Substitutions in a minibinder against a bacterial redoxin

The surface covered by this binder, on a redoxin from Pseudomonadota, consisted mostly of loops, with the start of one helix and the end of one strand. It offered exposed hydrophobic side chains, open backbone and several acidic residues. The 65-residue binder met it mainly with its first helix and two strands.

Target sequence: MDRKSNRQVLCLFATRRIPFQMLKKIRLSFVCLMLGLLMACDYATDEMSNATDSNALAQYQKLAAPGDWLLINYWAEWCPSCVEEIPELNEVHRQAGVSVVAVNYDLAEKSVLDKQATRMGIEYRVIDHDPARDLGYERPMALPTTIVIDPSGKVVKYLFGDQTKASILQTIRSLQNTAFSETD

Starting binder sequence: MRERLRRVLLRLFRNGRPQYMRIRGQPVYVEIGRYRVGDRIFYHESSSEEDADALAREILRRAAQ

Backbone model:
């Protein structure tokens, strides 16, 4: 809401807060349309179409190795199925091509989270904030839930309930086959 | 809240897997036949989509107590 809309308006009138009175009288639409379209379209088109995608891509790049599928796993220490799936997620974390990031559902302070992760045997990255808004998905209500994000930073699937290494890798392969079939 | 919980309960009814969440600061565990809010256990006979909204309302009411 707060980002590109405001700058788009300012970009359309780049550098000029006060147009000529003559320009307004002649129907600024002629000159503004031609010059504004050229200047605003050049800047706005490139910036606007990529800026929203760029923000989500930038967040993906902070969380995943380049080219990796990104899994955002929501967990809590009080959630039995979350604890039971940790060894399976450790195995996924060891796979090439997949980054696993855990989000503690209670958003505990980082030092507390690090102690919990060590105690629980989590080998993948644990973060102390919820990336849902930046990545463009809805924070899940039930645990465990794993959000699947493709290498372009696009959210492509919610995996509800505990998962296994096999179920996750099969899901990724299925998503890869569907996407490549449509393009290839 | 109630609509989101209803969708969670639909998943429970479809696959039988327990659902875990936190509602009003309390862990909530929902299974076929029973649910727990904090340390309190309650029983229910809900098993289908038609029951999901009523069960969601009941769980939210218990979590508010």
């Amino acid at each position: 809401m707060d980002r590109k809309s405001n700058r788009q308006v300012l970009c359309l009138f780049a550098t000029r807060r006060i147009p000529f009175q003559m320009l307004k009288k002649i129907r600024l639409s002629f000159v503004c349309l031609m010059l504004g379209l050229l200047m605003a379209c050049d800047y706005a088109t490139d910036e606007m179409s990529n800026a929203t995608d760029s923000n989500a891509l930038a967040q993906y790049q902070k969380l995943a190795a380049p080219g990796d599928w990104l899994l955002i796993n929501y967990w809590a220490e009080w959630c039995p199925s979350c604890v039971e799936e940790i060894p399976e997620l450790n195995e996924v974390h060891r796979q090439a091509g997949v980054s696993v990031v855990a989000v503690n559902y209670d958003l505990a302070e980082k030092s507390v989270l690090d102690k919990q992760a060590t105690r629980m045997g989590i080998e993948y990255r644990v973060i102390d904030h919820d990336p849902a808004r930046d990545l463009g998905y809805e924070r899940p209500m039930a645990l465990p839930t794993t959000i699947v994000i493709d290498p372009s930073g696009k959210v492509v699937k919610y995996l509800f309930g505990d998962q296994t290494k096999a179920s996750i890798l099969q899901t990724i392969r299925s998503l890869q086959n569907t996407a490549f079939s449509e393009t290839d | 809240m109630r609509e989101r919980l209803r969708r969670v309960l639909l998943r429970l009814f479809r696959n039988g897997r327990p659902q875990y969440m936190r509602i009003r600061g309390q862990p909530v565990y929902v299974e076929i036949g029973r649910y727990r809010v904090g340390d309190r256990i309650f029983y229910h006979e809900s098993s289908s989509e038609e029951d999901a909204d009523a069960l969601a309302r009941e769980i939210l009411r218990r979590a508010a107590q």

All structures and binding outcomes here were computed, not measured. Each design was made from, and compared with, the best one so far, called the template.

1. Tyr29Trp, in the binder's second strand, had a neutral predicted binding outlook. Tyrosine had rested against target Trp78 and hydrogen-bonded to its backbone, whereas tryptophan lay against target Pro80. The new contact may have offset what was lost. The template kept Tyr29.

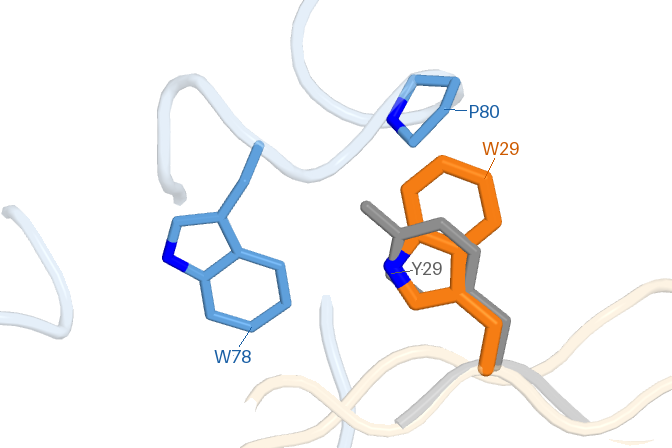
Tyr29Trp beside target Trp78 and Pro80, with the old side chain gray, the new one orange and target residues blue. These views use one predicted model apiece and draw its polar contacts as dashes; some don't hold up in repeat predictions, and the text doesn't count them.

2. Predicted binding after Arg4Tyr and Met21Arg deteriorated sharply, and no reliable complex emerged. Binder Arg4, in the first helix, had formed a salt bridge with target Glu138 and a hydrogen bond to the Arg139 backbone. Like Met21 in the first strand, it had also touched target Met141. Losing the salt bridge or placing a charge beside that methionine could each have been responsible.

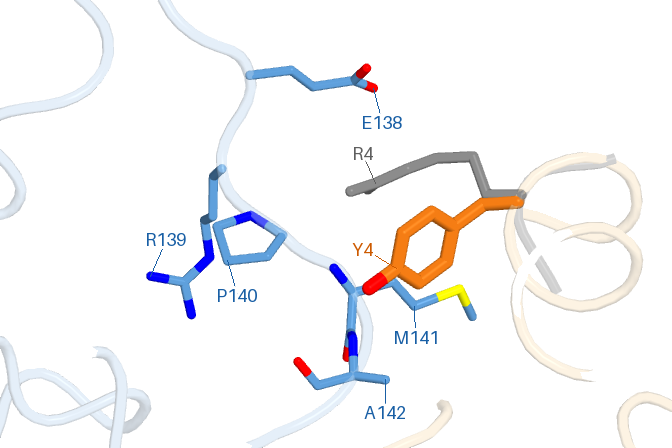
Arg4Tyr overlaid on the template's pose, near target Glu138, Arg139 and Met141.

3. Leu5Ala rendered the binder much less potent in the prediction, leaving its placement uncertain. Leu5 had reached from the first helix to target Met141. Alanine suits a helix well, so the likelier problem was that its methyl group was too short to fill the space.

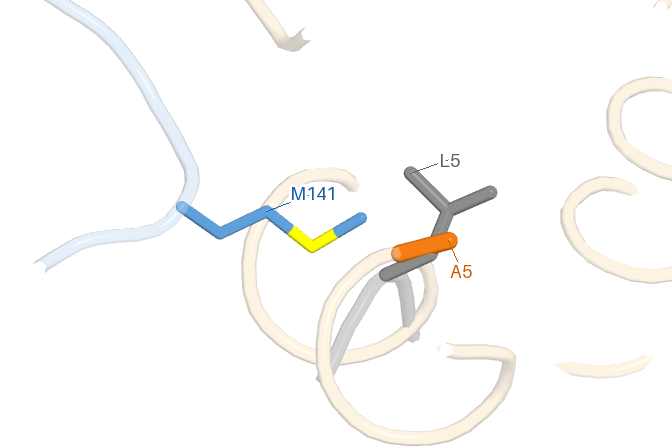
Leu5Ala overlaid on the template's pose, beside target Met141.

4. With Arg22Asn, the binder was predicted to underperform the template badly, with no dependable binding mode. From the first strand, Arg22 had lain against target Trp78 and made a salt bridge with Asp106. Asparagine, short and neutral, presumably could do neither job well.

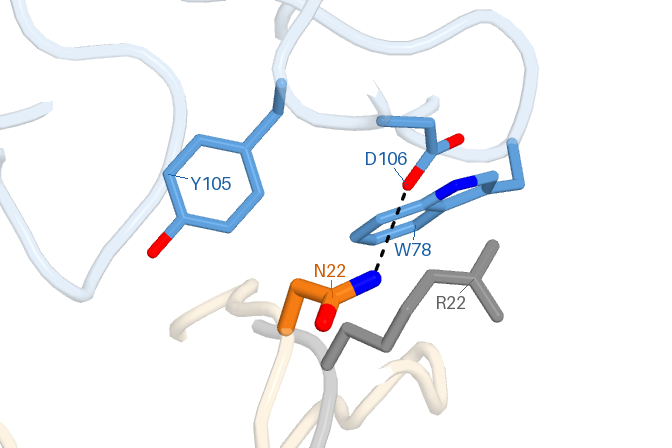
Arg22Asn with target Trp78, Tyr105 and Asp106.

5. With Val8Tyr and Arg22Val, the binder was expected to bind far worse, and it could not be placed with confidence. Val8, in the first helix, had nestled against target Met141 and Ala142, where a large ring might not fit. However, valine at 22 also removed the charge facing target Asp106, so the effect of Val8Tyr itself remained unknown.

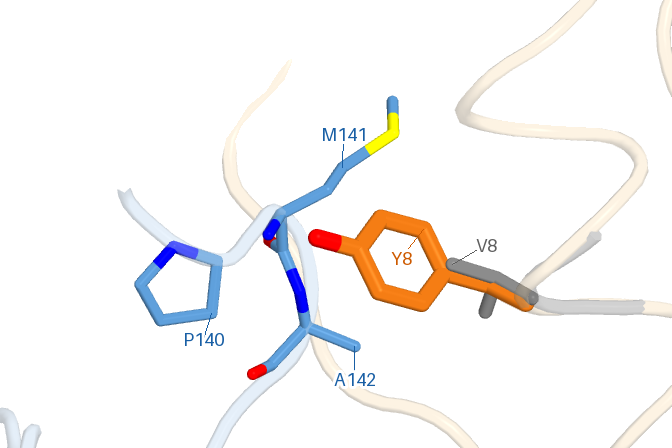
Val8Tyr overlaid on the template's pose, near target Pro140, Met141 and Ala142.

6. The Leu5Ser and Arg22Glu variant was predicted to lose a great deal of affinity, and its docking was unresolved. Serine put a small polar group where leucine had covered target Met141, while glutamate brought a negative charge toward target Asp106. Either could have sufficed, since each position had already proved sensitive alone.

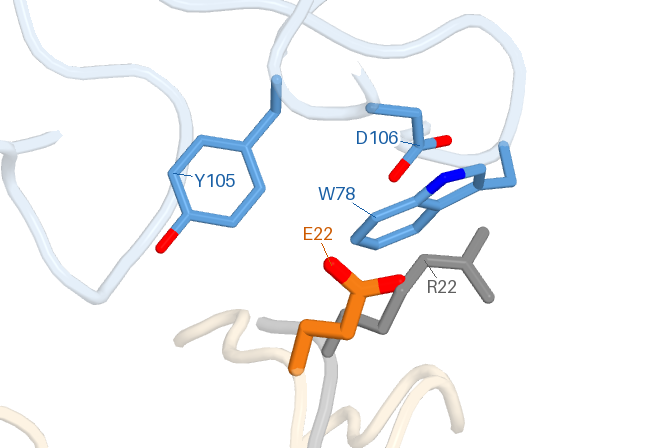
Arg22Glu overlaid on the template's pose, with target Trp78, Tyr105 and Asp106.

7. For Leu5Arg, the computed binding outlook was strongly negative, with no trustworthy model of the complex. Arginine had ample length to replace leucine against target Met141, but carried a charge. Taken with the alanine result, this suggested that position 5 needed both bulk and hydrophobic character.

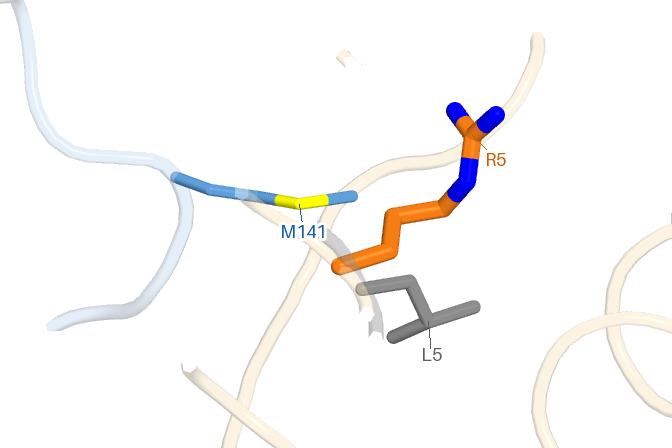
Leu5Arg overlaid on the template's pose, beside target Met141.

8. Modelled binding after Tyr20Lys fell steeply, and the binder's position became uncertain. Tyr20, in the first strand, had covered target Cys79, Pro80 and Ser81 while pairing backbone to backbone with Leu143. Lysine could in principle make the same backbone hydrogen bond, so the loss probably came from exchanging a flat ring for a flexible, charged chain.

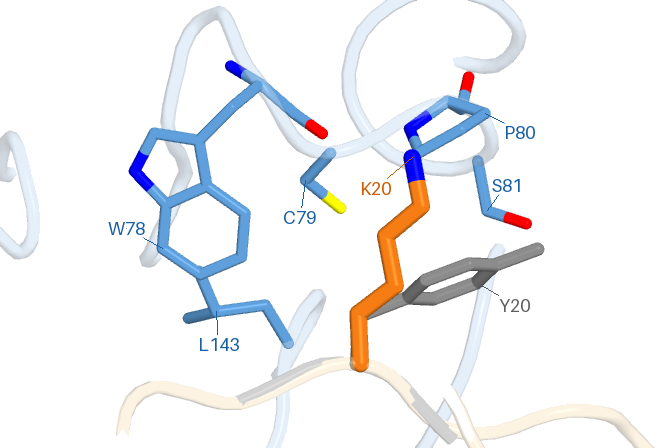
Tyr20Lys overlaid on the template's pose, with target Cys79, Pro80, Ser81 and Leu143.

9. Arg4Phe made the binder a far weaker one by prediction, without a credible docked structure. Phenylalanine might still have touched target Met141, but its side chain could not reproduce arginine's salt bridge to Glu138 or hydrogen bond to the Arg139 backbone. As with tyrosine in design 2, a ring seemed a poor replacement for those polar interactions.

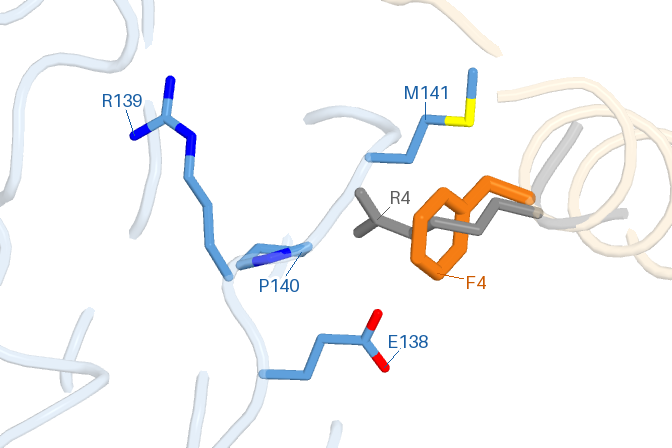
Arg4Phe overlaid on the template's pose, near target Glu138, Arg139 and Met141.

10. With Arg22Lys, the binder outperformed the template in the prediction. Lysine kept the packing against target Trp78 and the salt bridge to Asp106, supporting the idea that this site suited a long, positive side chain. The unchanged contacts did not explain its edge over arginine. This design became the template.

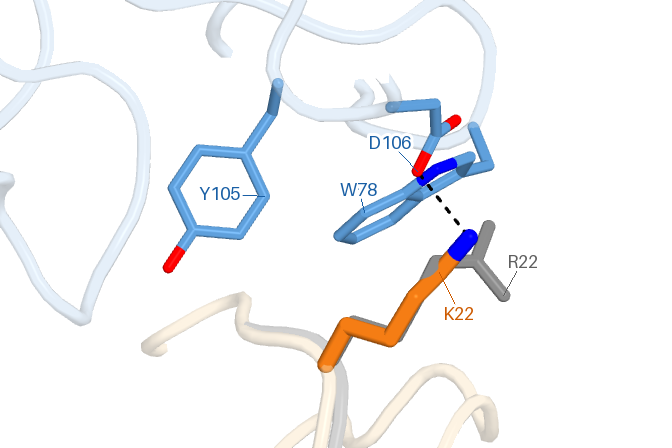
Arg22Lys with target Trp78, Tyr105 and Asp106.

11. When Leu5Arg was made on the new template, the binder was expected to bind much worse, again without a convincing complex. Lys22 evidently could not compensate for replacing the leucine against target Met141 with a charged residue.

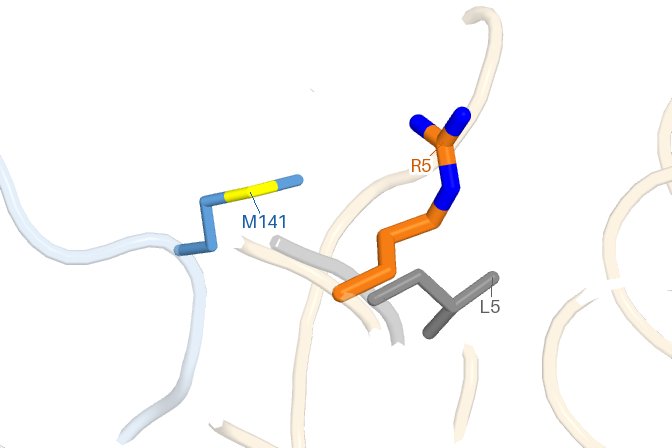
Leu5Arg beside target Met141.

12. The Tyr20Phe and Tyr29Val variant was predicted to lose affinity. Phe20 kept contact with target Cys79 and Pro80 and the backbone bond to Leu143, but packed against Leu143 in place of Ser81. Val29 made no lasting target contact, giving up tyrosine's hold on Trp78, and binder Met21 came away from target Met141. The loss at 29 was a plausible cause, though neither substitution was tested alone.

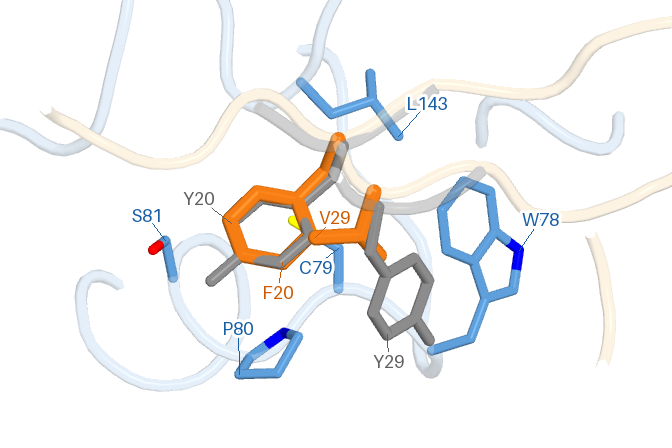
Tyr20Phe and Tyr29Val with target Trp78, Cys79, Pro80, Ser81 and Leu143.

13. Lys22Gly had a very poor predicted outlook, and no binding arrangement could be trusted. Glycine left nothing to lie against target Trp78 or pair with Asp106, and its flexibility may also have loosened the binder's first strand.

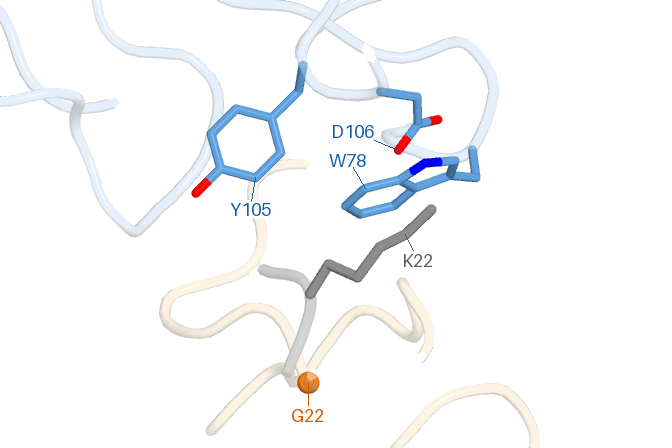
Lys22Gly overlaid on the template's pose, with target Trp78, Tyr105 and Asp106.

14. Computed binding after Arg17Glu and Tyr29Trp deteriorated greatly, leaving the complex ill defined. In this template, binder loop residue Arg17 had a salt bridge with target Asp162, and Tyr29 still held target Trp78. Since Tyr29Trp had been neutral on the starting binder, repulsion between Glu17 and Asp162 was the likelier cause, although it was not tested separately.

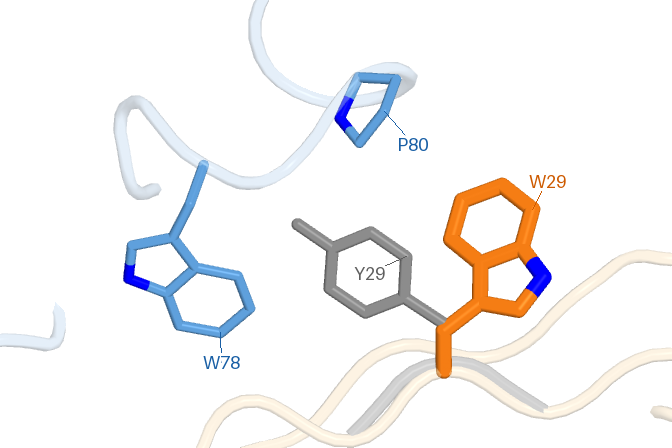
Tyr29Trp overlaid on the template's pose, with target Trp78 and Pro80.

15. Arg11Gln rendered the binder more potent in the prediction. Glutamine, in the first helix, lay against target Phe160 as arginine had, but contacts shifted elsewhere. Binder Asn15 gained a hydrogen bond to the Phe160 backbone, Arg17 met target Gly161, and Tyr20 hydrogen-bonded to Ser81. Meanwhile, binder Arg4 stopped packing against Glu138 and Pro27 left Trp78. The shorter, neutral side chain may have let the helix settle more snugly near Phe160. This design became the template.

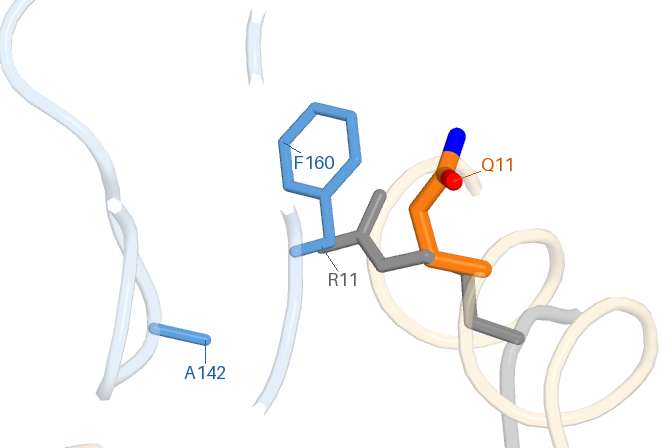
Arg11Gln with target Ala142 and Phe160.

16. With Gln19Val and Pro27Ile, the binder was predicted to beat the template. Gln19, in the first strand, had only grazed target Ala142, Leu143 and Gly161, whereas valine sat against Ala142. In the second strand, isoleucine reached target Trp78, which proline had no longer steadily touched. Binder Tyr20 lost its contacts with Ser81 and its packing against Leu143. Both new residues are hydrophobic, beta-branched and well suited to strands, so either or both may have helped. The pair was carried forward.

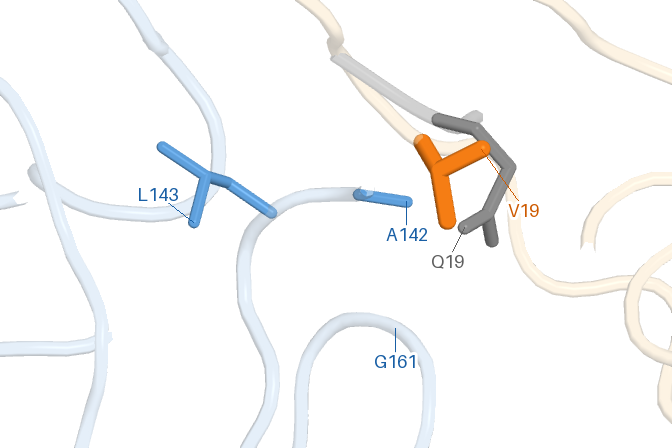
Gln19Val with target Ala142, Leu143 and Gly161.

17. With Ile27Met, the binder was expected to bind far worse. Methionine still lay against target Trp78, so the contacts did not explain the drop. Possibly the flexible, unbranched chain supported the strand less well than isoleucine. The template kept Ile27.

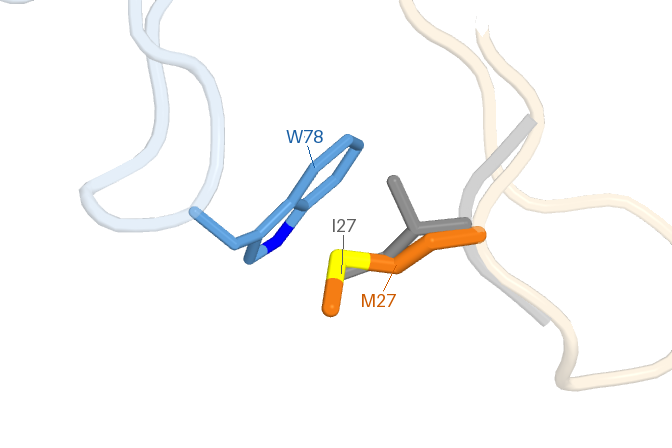
Ile27Met beside target Trp78.

The best binder overall was design 16, carrying Arg11Gln, Gln19Val, Arg22Lys and Pro27Ile. It was predicted to bind far better than the starting binder, with a confidently modelled interface.

Final binder sequence: MRERLRRVLLQLFRNGRPVYMKIRGQIVYVEIGRYRVGDRIFYHESSSEEDADALAREILRRAAQ

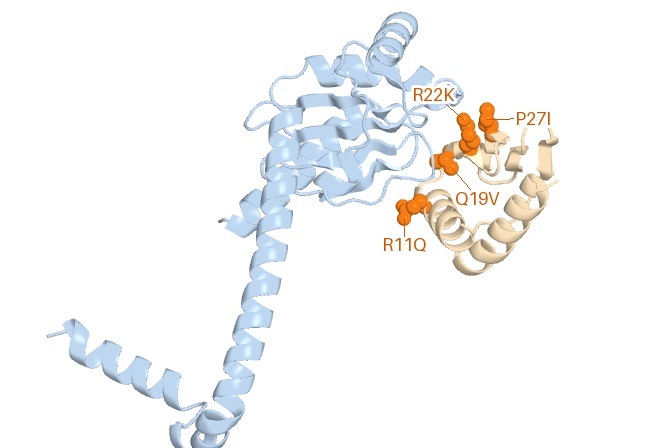
The final complex, with the target pale blue, the binder pale orange and side chains that differ from the start as orange spheres.

For this target, the predictions favored a hydrophobic enclosure around Met141 and Ala142, supplied by binder Met1, Leu5, Val8, Val19, Met21 and Ile23. Leu5 had the clearest support. They also favored an aromatic ring at binder position 20 over target Cys79 and Pro80, with its backbone paired to Leu143, and isoleucine at 27 against target Trp78.

Around that core, the predictions favored positive side chains facing acidic ones: binder Arg4 at target Glu138, which Arg7 also bridged in the final model, and lysine ahead of arginine at 22 for target Asp106. Near target Phe160, neutral Gln11 did better than arginine, with binder Asn15 and Arg17 hydrogen-bonding to the backbone of Phe160 and Asp162, respectively. The choices to avoid were small or charged residues at 5, aromatics at 4, lysine at 20, short or uncharged residues at 22 and methionine at 27, and probably glutamate at 17 or 22, where it would face an aspartate.